Q: What surface of the target does this minibinder cover?

A: It covers a patch of loops, with some helix and strand, on an ASCH domain-containing protein from Actinomycetes. The complexes are computer models, and each binding outcome is a prediction drawn from them rather than a measurement.

Q: The target sequence is: MPRLMSVSLTEAAVVARTKTVTRRMGWLNLKDGDRLTLCRKVMGRKKGEPLVRIVDVEIVSVRREPLWLITPPEVAREGFPDWSPATFIEFFCASHKGCLPDSLVTRIEWRYIETDRQDNAQ

The starting binder is: GASKDPKALIDKFVKEFEEYLKKQRKEYKDDPEEFKKFLKELKEMVKEDGDFPPIFLEIIDKFMAEV

Each mutant is compared with the parent sequence, meaning the best binder so far. What does F52R do in the binder's loop?

A: It ranks lower. Arginine replaces an aromatic ring with a positive charge, but neither binder can be placed reliably on the target, so contacts cannot explain the drop.

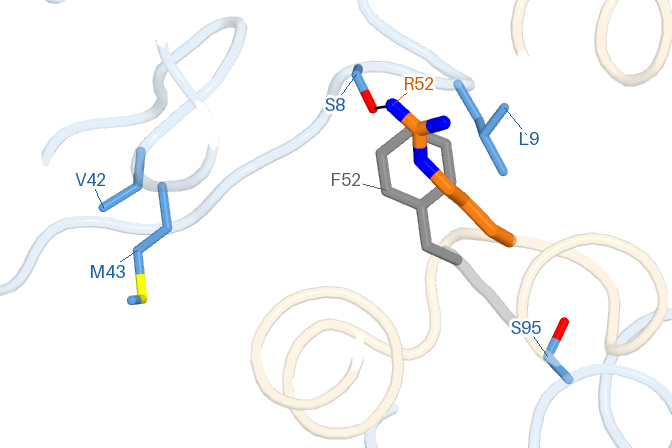
F52R near target Leu9, Val42 and Met43, with the old side chain gray, the new one orange and target residues blue. In every panel, a dashed line is a polar contact in that particular model; the text goes by what most predictions agree on, which may be fewer bonds.

Q: What about Y20F + P53L, in helix 1 and the loop?

A: Computed binding is essentially unchanged, and the parent sequence stays. Removing a hydroxyl and a rigid proline leaves the binder's placement uncertain.

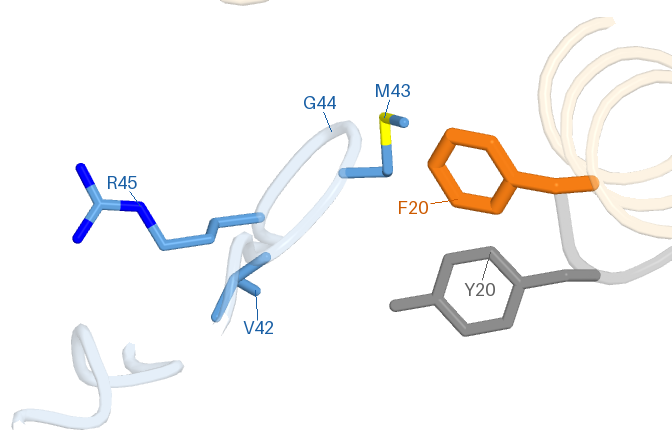
Y20F beside target Val42, Met43 and Arg45.

Q: And L42Y + G50Y + P54F?

A: This mutant is a poorer predicted binder. Aromatic rings in helix 2, the loop and helix 3 yield no dependable complex, so the cause is unclear.

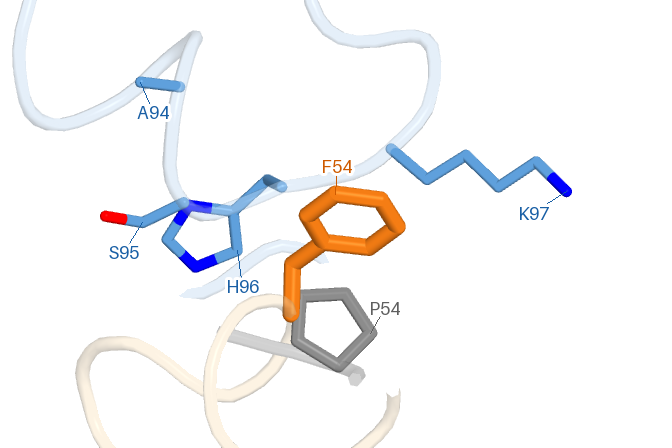
P54F beside target Ser95, His96 and Lys97.

Q: How does L9Q + D51A + P54D fare?

A: It ranks far higher and becomes the parent sequence. The binder now has a defined position. Its Gln9, in helix 1, lies against target Trp83, and its loop residue Ala51 against target Arg24. Its Asp54, in helix 3, forms a backbone-to-backbone hydrogen bond with target Ser95 and also bonds to the backbone of Lys97. Proline lacks a backbone NH, so replacing it may permit this pairing, but no substitution can be credited alone.

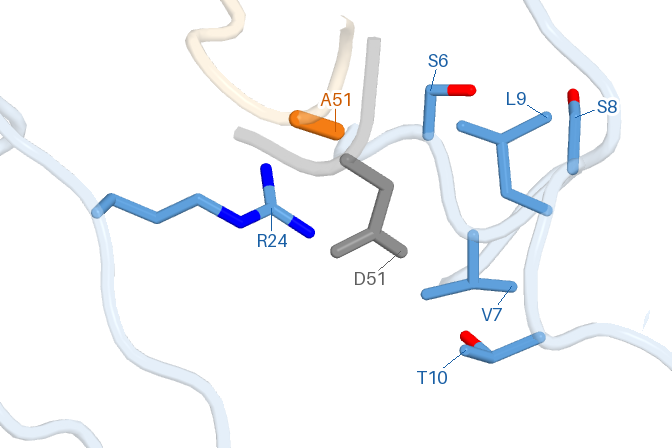
D51A beside target Ser6, Ser8 and Arg24.

Q: What happens with G50S + A51D + F52L, all in the loop?

A: Computed binding goes down. The backbone of binder Ser50 bonds to target His96, and binder Asp51 bonds to target Ser6 and the backbone of Ser8 and Leu9. However, binder Phe52 rests against target Ser6, Ser8, Leu9 and Val42, whereas leucine reaches only Leu9 and Val42. Binder Ala2 also leaves target Phe80 and Trp83. The lost packing may outweigh the new hydrogen bonds.

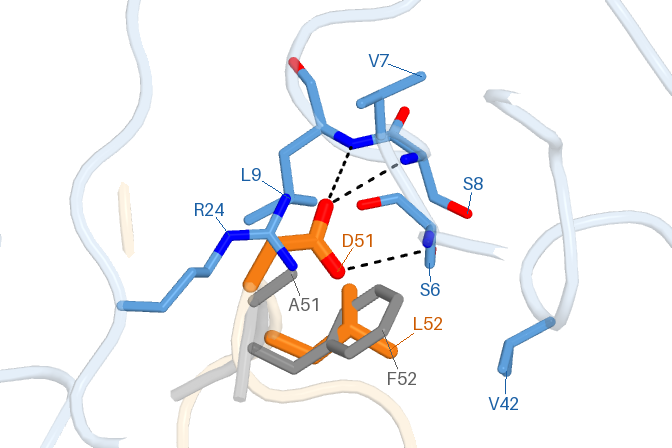
F52L and A51D among target Ser6, Leu9, Arg24 and Val42.

Q: And Y20F + F52N?

A: The pair is predicted to weaken binding. Binder Phe20 still contacts target Met43 and Arg45, but lacks tyrosine's hydrogen bonds to the backbone of Val42 and Arg45. Binder Asn52, small and polar, only grazes the patch that phenylalanine covers. Either loss could be responsible.

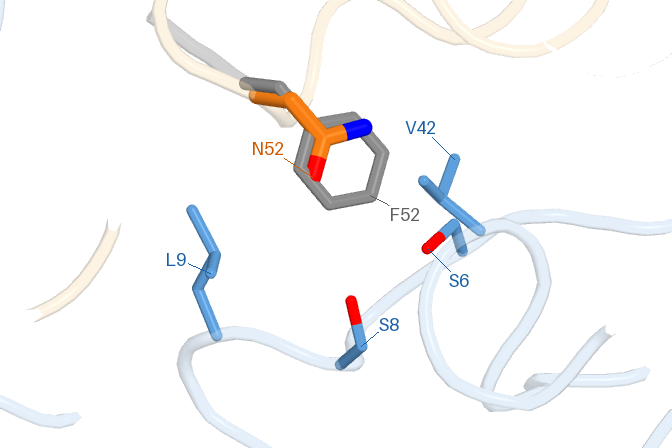
F52N beside target Ser6, Ser8, Leu9 and Val42.

Q: What does V46L + D49L do in helix 2?

A: It ranks far lower, with no reliable placement. In the parent sequence, Val46 touches target Val42. Binder Asp49 forms a salt bridge with target Arg24 and bonds to the backbone of Ser6, while its own backbone bonds to target Arg24 and Trp27. Leucine's lack of a carboxylate is a plausible cause, though extra bulk at position 46 may contribute.

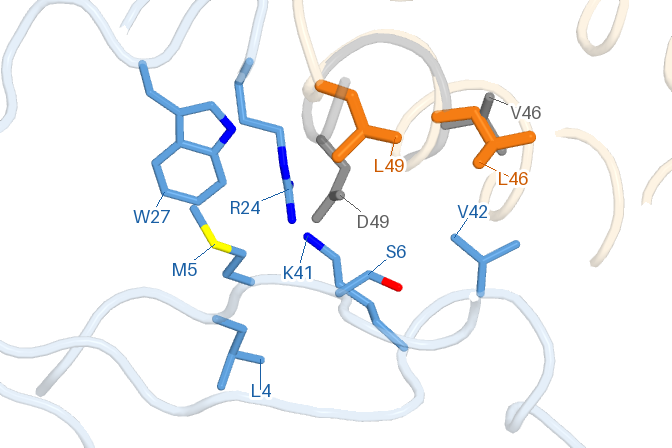
D49L and V46L laid onto the parent sequence's pose, near target Ser6, Arg24, Trp27 and Val42.

Q: What about E48N + A51D?

A: Computed binding goes up, and both substitutions carry forward. Binder residue 48, in helix 2, only brushes target Trp27 either way. Where alanine simply touches target Arg24, the restored Asp51 forms a salt bridge with it, bonds to target Ser6 and the backbone of Ser8, and contacts Val7. That network probably helps, although E48N is not separated from it. The earlier mutant containing A51D may have been held back by its other substitutions.

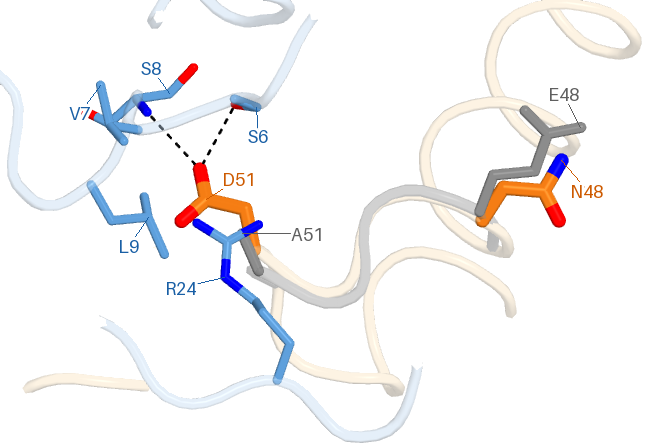
A51D and E48N with target Ser6, Val7, Ser8 and Arg24.

Q: How does A2L + Y28F + D49H compare?

A: It is a much poorer predicted binder, and its position becomes uncertain. In the parent sequence, Ala2 sits against target Phe80 and Trp83, Tyr28 lies along target Lys47, and Asp49 now pairs with both target Arg24 and Lys41. Histidine cannot supply that negative charge, which may matter, but the other substitutions also alter contact residues.

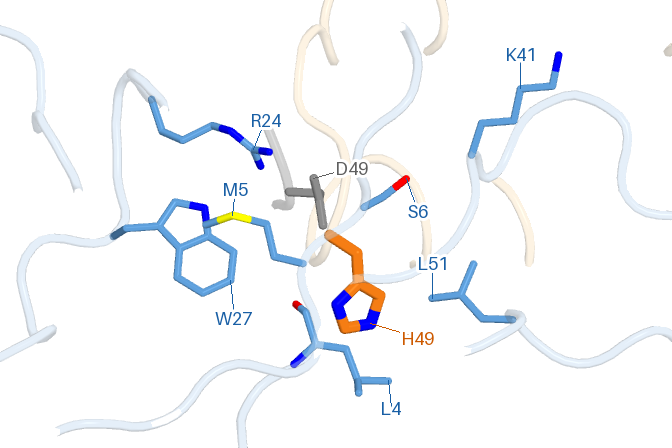
D49H among target Ser6, Arg24, Trp27 and Lys41.

Q: And P6N + Y28W, in helix 1?

A: Computed binding goes down sharply, leaving no trustworthy complex. In the parent sequence, Pro6 nestles against target Thr87, Glu90 and Phe91. Polar asparagine may suit that spot poorly, or tryptophan may be too bulky beside target Lys47.

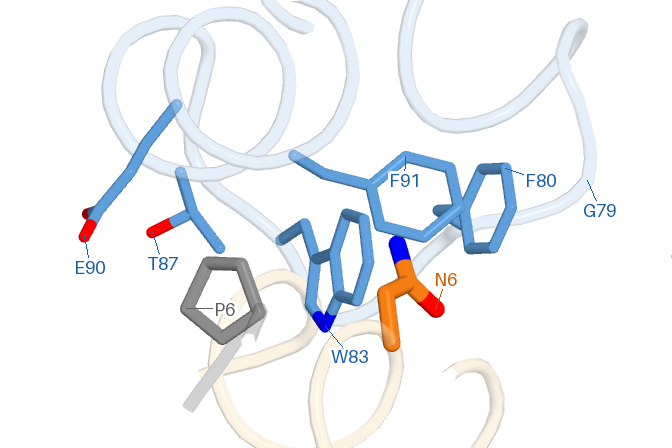
P6N laid onto the parent sequence's pose, near target Thr87, Glu90 and Phe91.

Q: What does F56L do by itself?

A: It ranks far lower. Binder Phe56, in helix 3, leans on target Met43, while leucine makes no lasting target contact. Binder Phe13 also loses target Phe91. Aromatic rings pair well with methionine, and the shorter leucine probably cannot fill the same space.

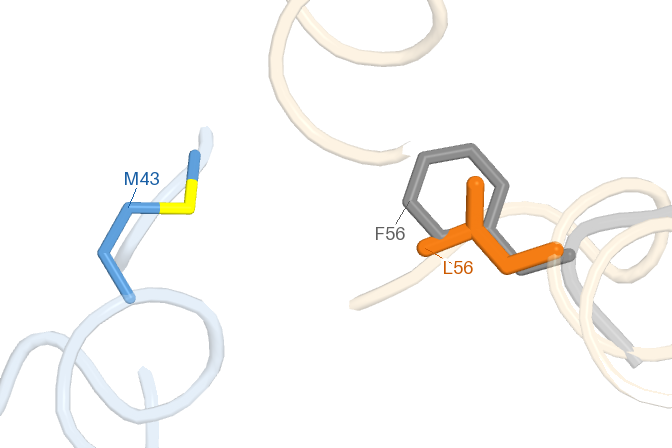
F56L beside target Met43.

Q: What about S3P + K23R + P53E?

A: This combination is predicted to weaken binding greatly. Binder Pro3 loses serine's backbone hydrogen bond to target Trp83, and binder Arg23 has no stable partner. Binder Glu53 trades proline's packing against target Ser95 for a backbone bond there and contact with His96. The whole binder shifts, taking its Pro6 off target Glu90 and Phe91. Adding or removing proline may reshape the loops, but neither effect is isolated.

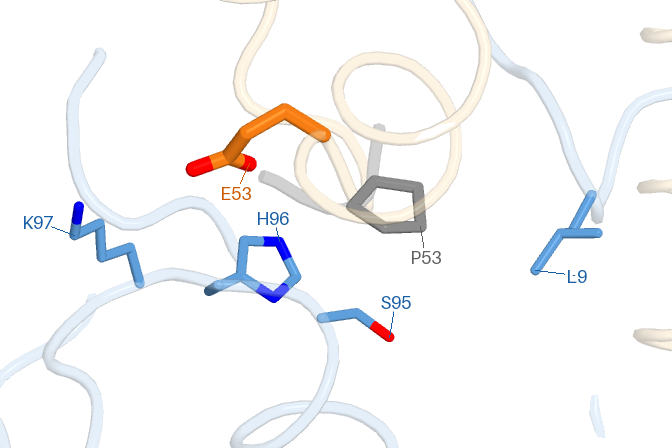
P53E beside target Ser95, His96 and Lys97.

Q: And S3F + D49Y?

A: The mutant ranks far lower and cannot be placed with confidence. Tyrosine cannot reproduce the salt bridges from binder Asp49 to target Arg24 and Lys41, while phenylalanine may disturb the binder's loop beside target Trp83. Both could contribute.

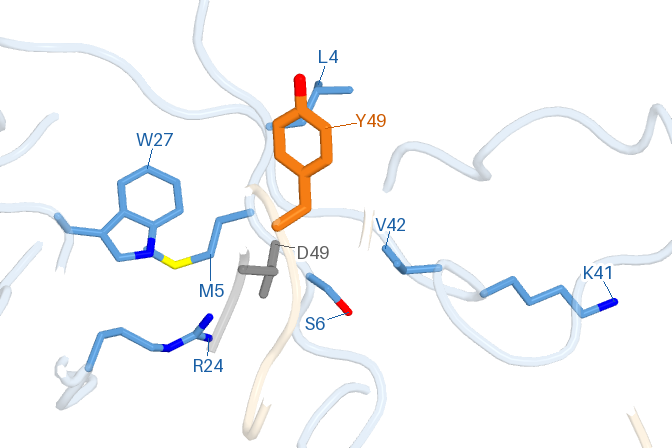
D49Y among target Ser6, Arg24, Trp27 and Lys41.

Q: How does K23R + G50S + D51N fare?

A: Computed binding goes down. Binder Asn51 keeps the hydrogen bonds to target Ser6 and Ser8 but loses the salt bridge with Arg24, which binder Ser50 now touches. Binder Arg23 skims target Gly44, whereas lysine sits near the like charge of target Lys46. The missing negative charge is a likely cause, though unproven.

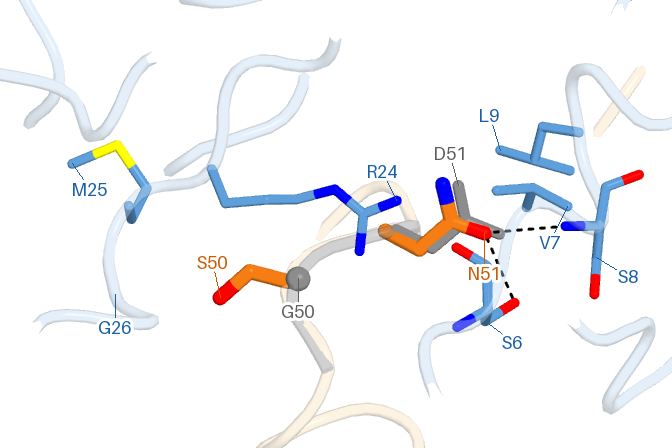
D51N and G50S near target Ser6, Ser8 and Arg24.

Q: What does D51I do alone?

A: It makes a far poorer predicted binder. Isoleucine rests against target Arg24, but the salt bridge and the hydrogen bonds to target Ser6 and Ser8 disappear. This single substitution suggests that hydrophobic bulk cannot stand in for aspartate's polar network.

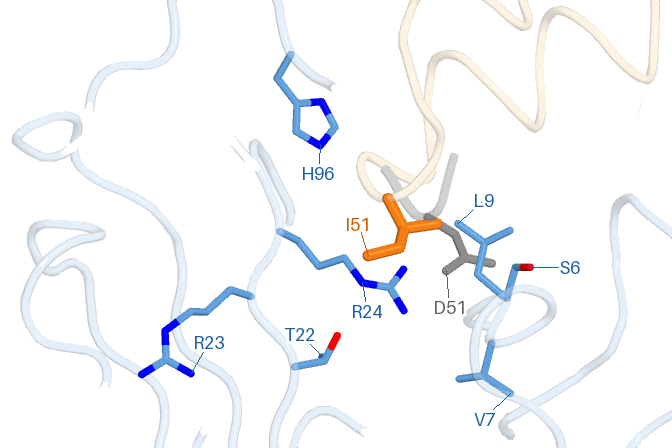
D51I beside target Ser6, Val7 and Arg24.

Q: And Q24S + E27D + D51T?

A: It ranks lower. Binder Thr51 retains only packing against target Arg24. In helix 1, Ser24 loses glutamine's faint contacts, and the backbone of Asp27 bonds to target Lys47. Binder Glu41 gains a salt bridge with target Arg45, while binder Phe56 leaves target Met43. The gains apparently do not offset the losses.

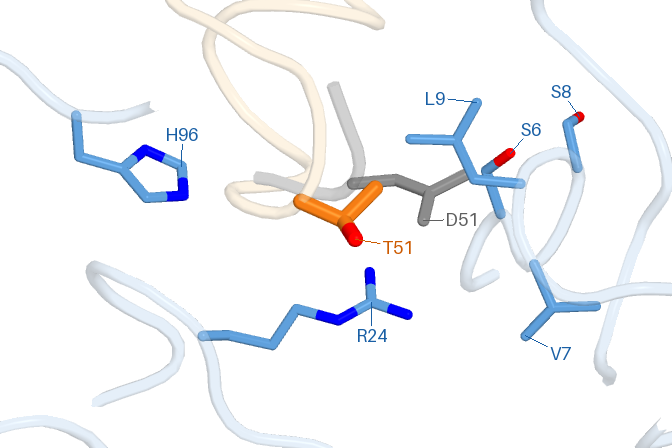
D51T beside target Ser6, Ser8 and Arg24.

Q: What happens with A2S + E16D + E27K?

A: Computed binding falls steeply, and the complex is no longer well defined. Serine adds polarity where binder Ala2 meets target Phe80 and Trp83. Binder Glu16 and Glu27 only skim target Met43 and Lys47, respectively, but lysine at position 27 could repel the latter. These explanations remain tentative.

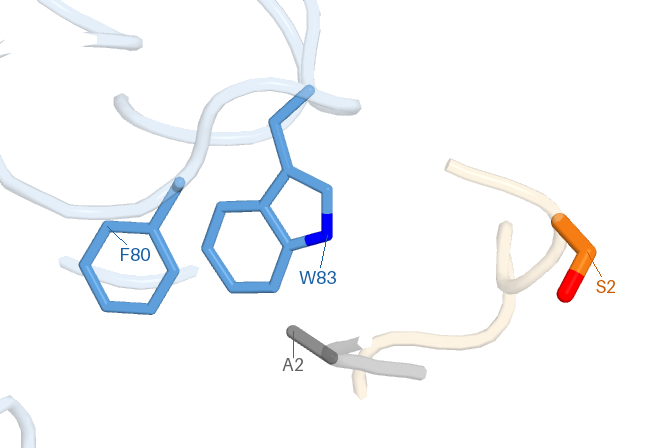
A2S laid onto the parent sequence's pose, beside target Phe80 and Trp83.

Q: What about F13I, in helix 1?

A: It is predicted to strengthen binding and joins the parent sequence. Isoleucine contacts target Leu9 and Phe91 just as phenylalanine does, so its own partners do not explain the gain. Binder Gln9 now reaches target Phe91, binder Gln24 bonds to the backbone of target Arg45 in place of binder Tyr20, and the backbone of binder Glu27 bonds to target Lys47. Binder Asp5 also no longer sits near the like charge of target Glu90. The smaller side chain may let the helix settle more favorably.

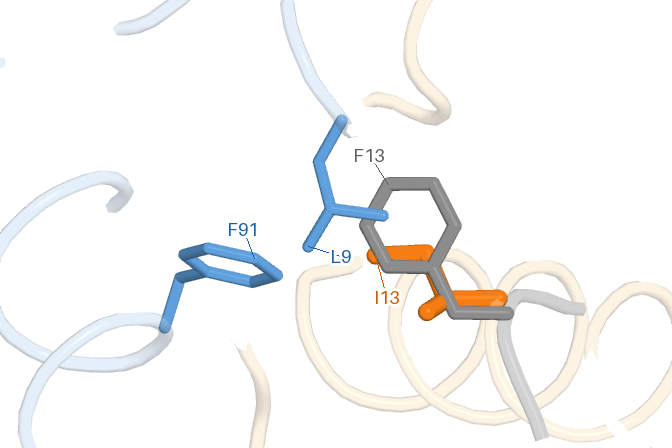
F13I beside target Leu9 and Phe91.

Q: Which design ranks highest overall?

A: The one carrying L9Q + F13I + E48N + P54D, with position 51 back at its original aspartate. It ranks far above the start and has a confidently predicted interface.

Its sequence is: GASKDPKAQIDKIVKEFEEYLKKQRKEYKDDPEEFKKFLKELKEMVKNDGDFPDIFLEIIDKFMAEV

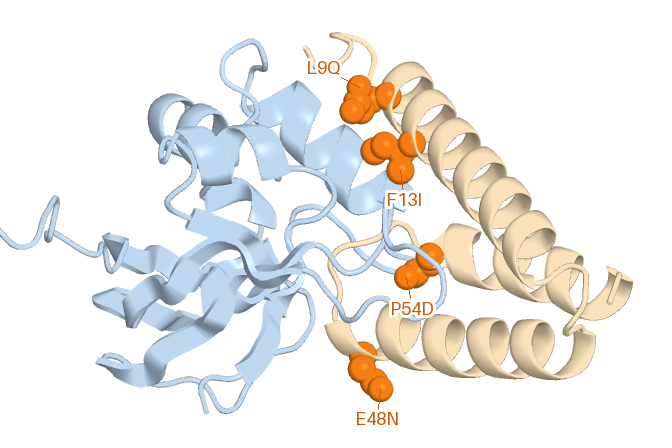
The final complex, with the target pale blue, the binder pale orange and side chains that differ from the start as orange spheres.

Q: What does this target want from a binder?

A: The predictions favor aspartates at binder positions 49 and 51, pairing with target Arg24 and hydrogen bonding around Ser6, with binder Asp49 also reaching target Lys41. They favor phenylalanine at 52, over target Leu9 and Val42, and at 56, against target Met43. At 13, facing target Leu9 and Phe91, isoleucine outranks phenylalanine. The evidence is clearest at 13, 51 and 56, where single substitutions can be read against a defined complex.

The favored design also sets its Asp54 against the backbone of target Ser95 and Lys97, and its Tyr20 on target Val42 and Met43. Its Ala2, Ser3, Pro6 and Gln9 line the target's aromatic patch of Phe80, Trp83 and Phe91.

The predictions argue against removing the negative charge at 49, putting isoleucine, threonine or asparagine at 51, or replacing the rings at 52 and 56. Mutants altering binder Ala2, Ser3, Pro6 or Tyr28 also rank far lower, although, like those altering Asp49, they always carry other substitutions too.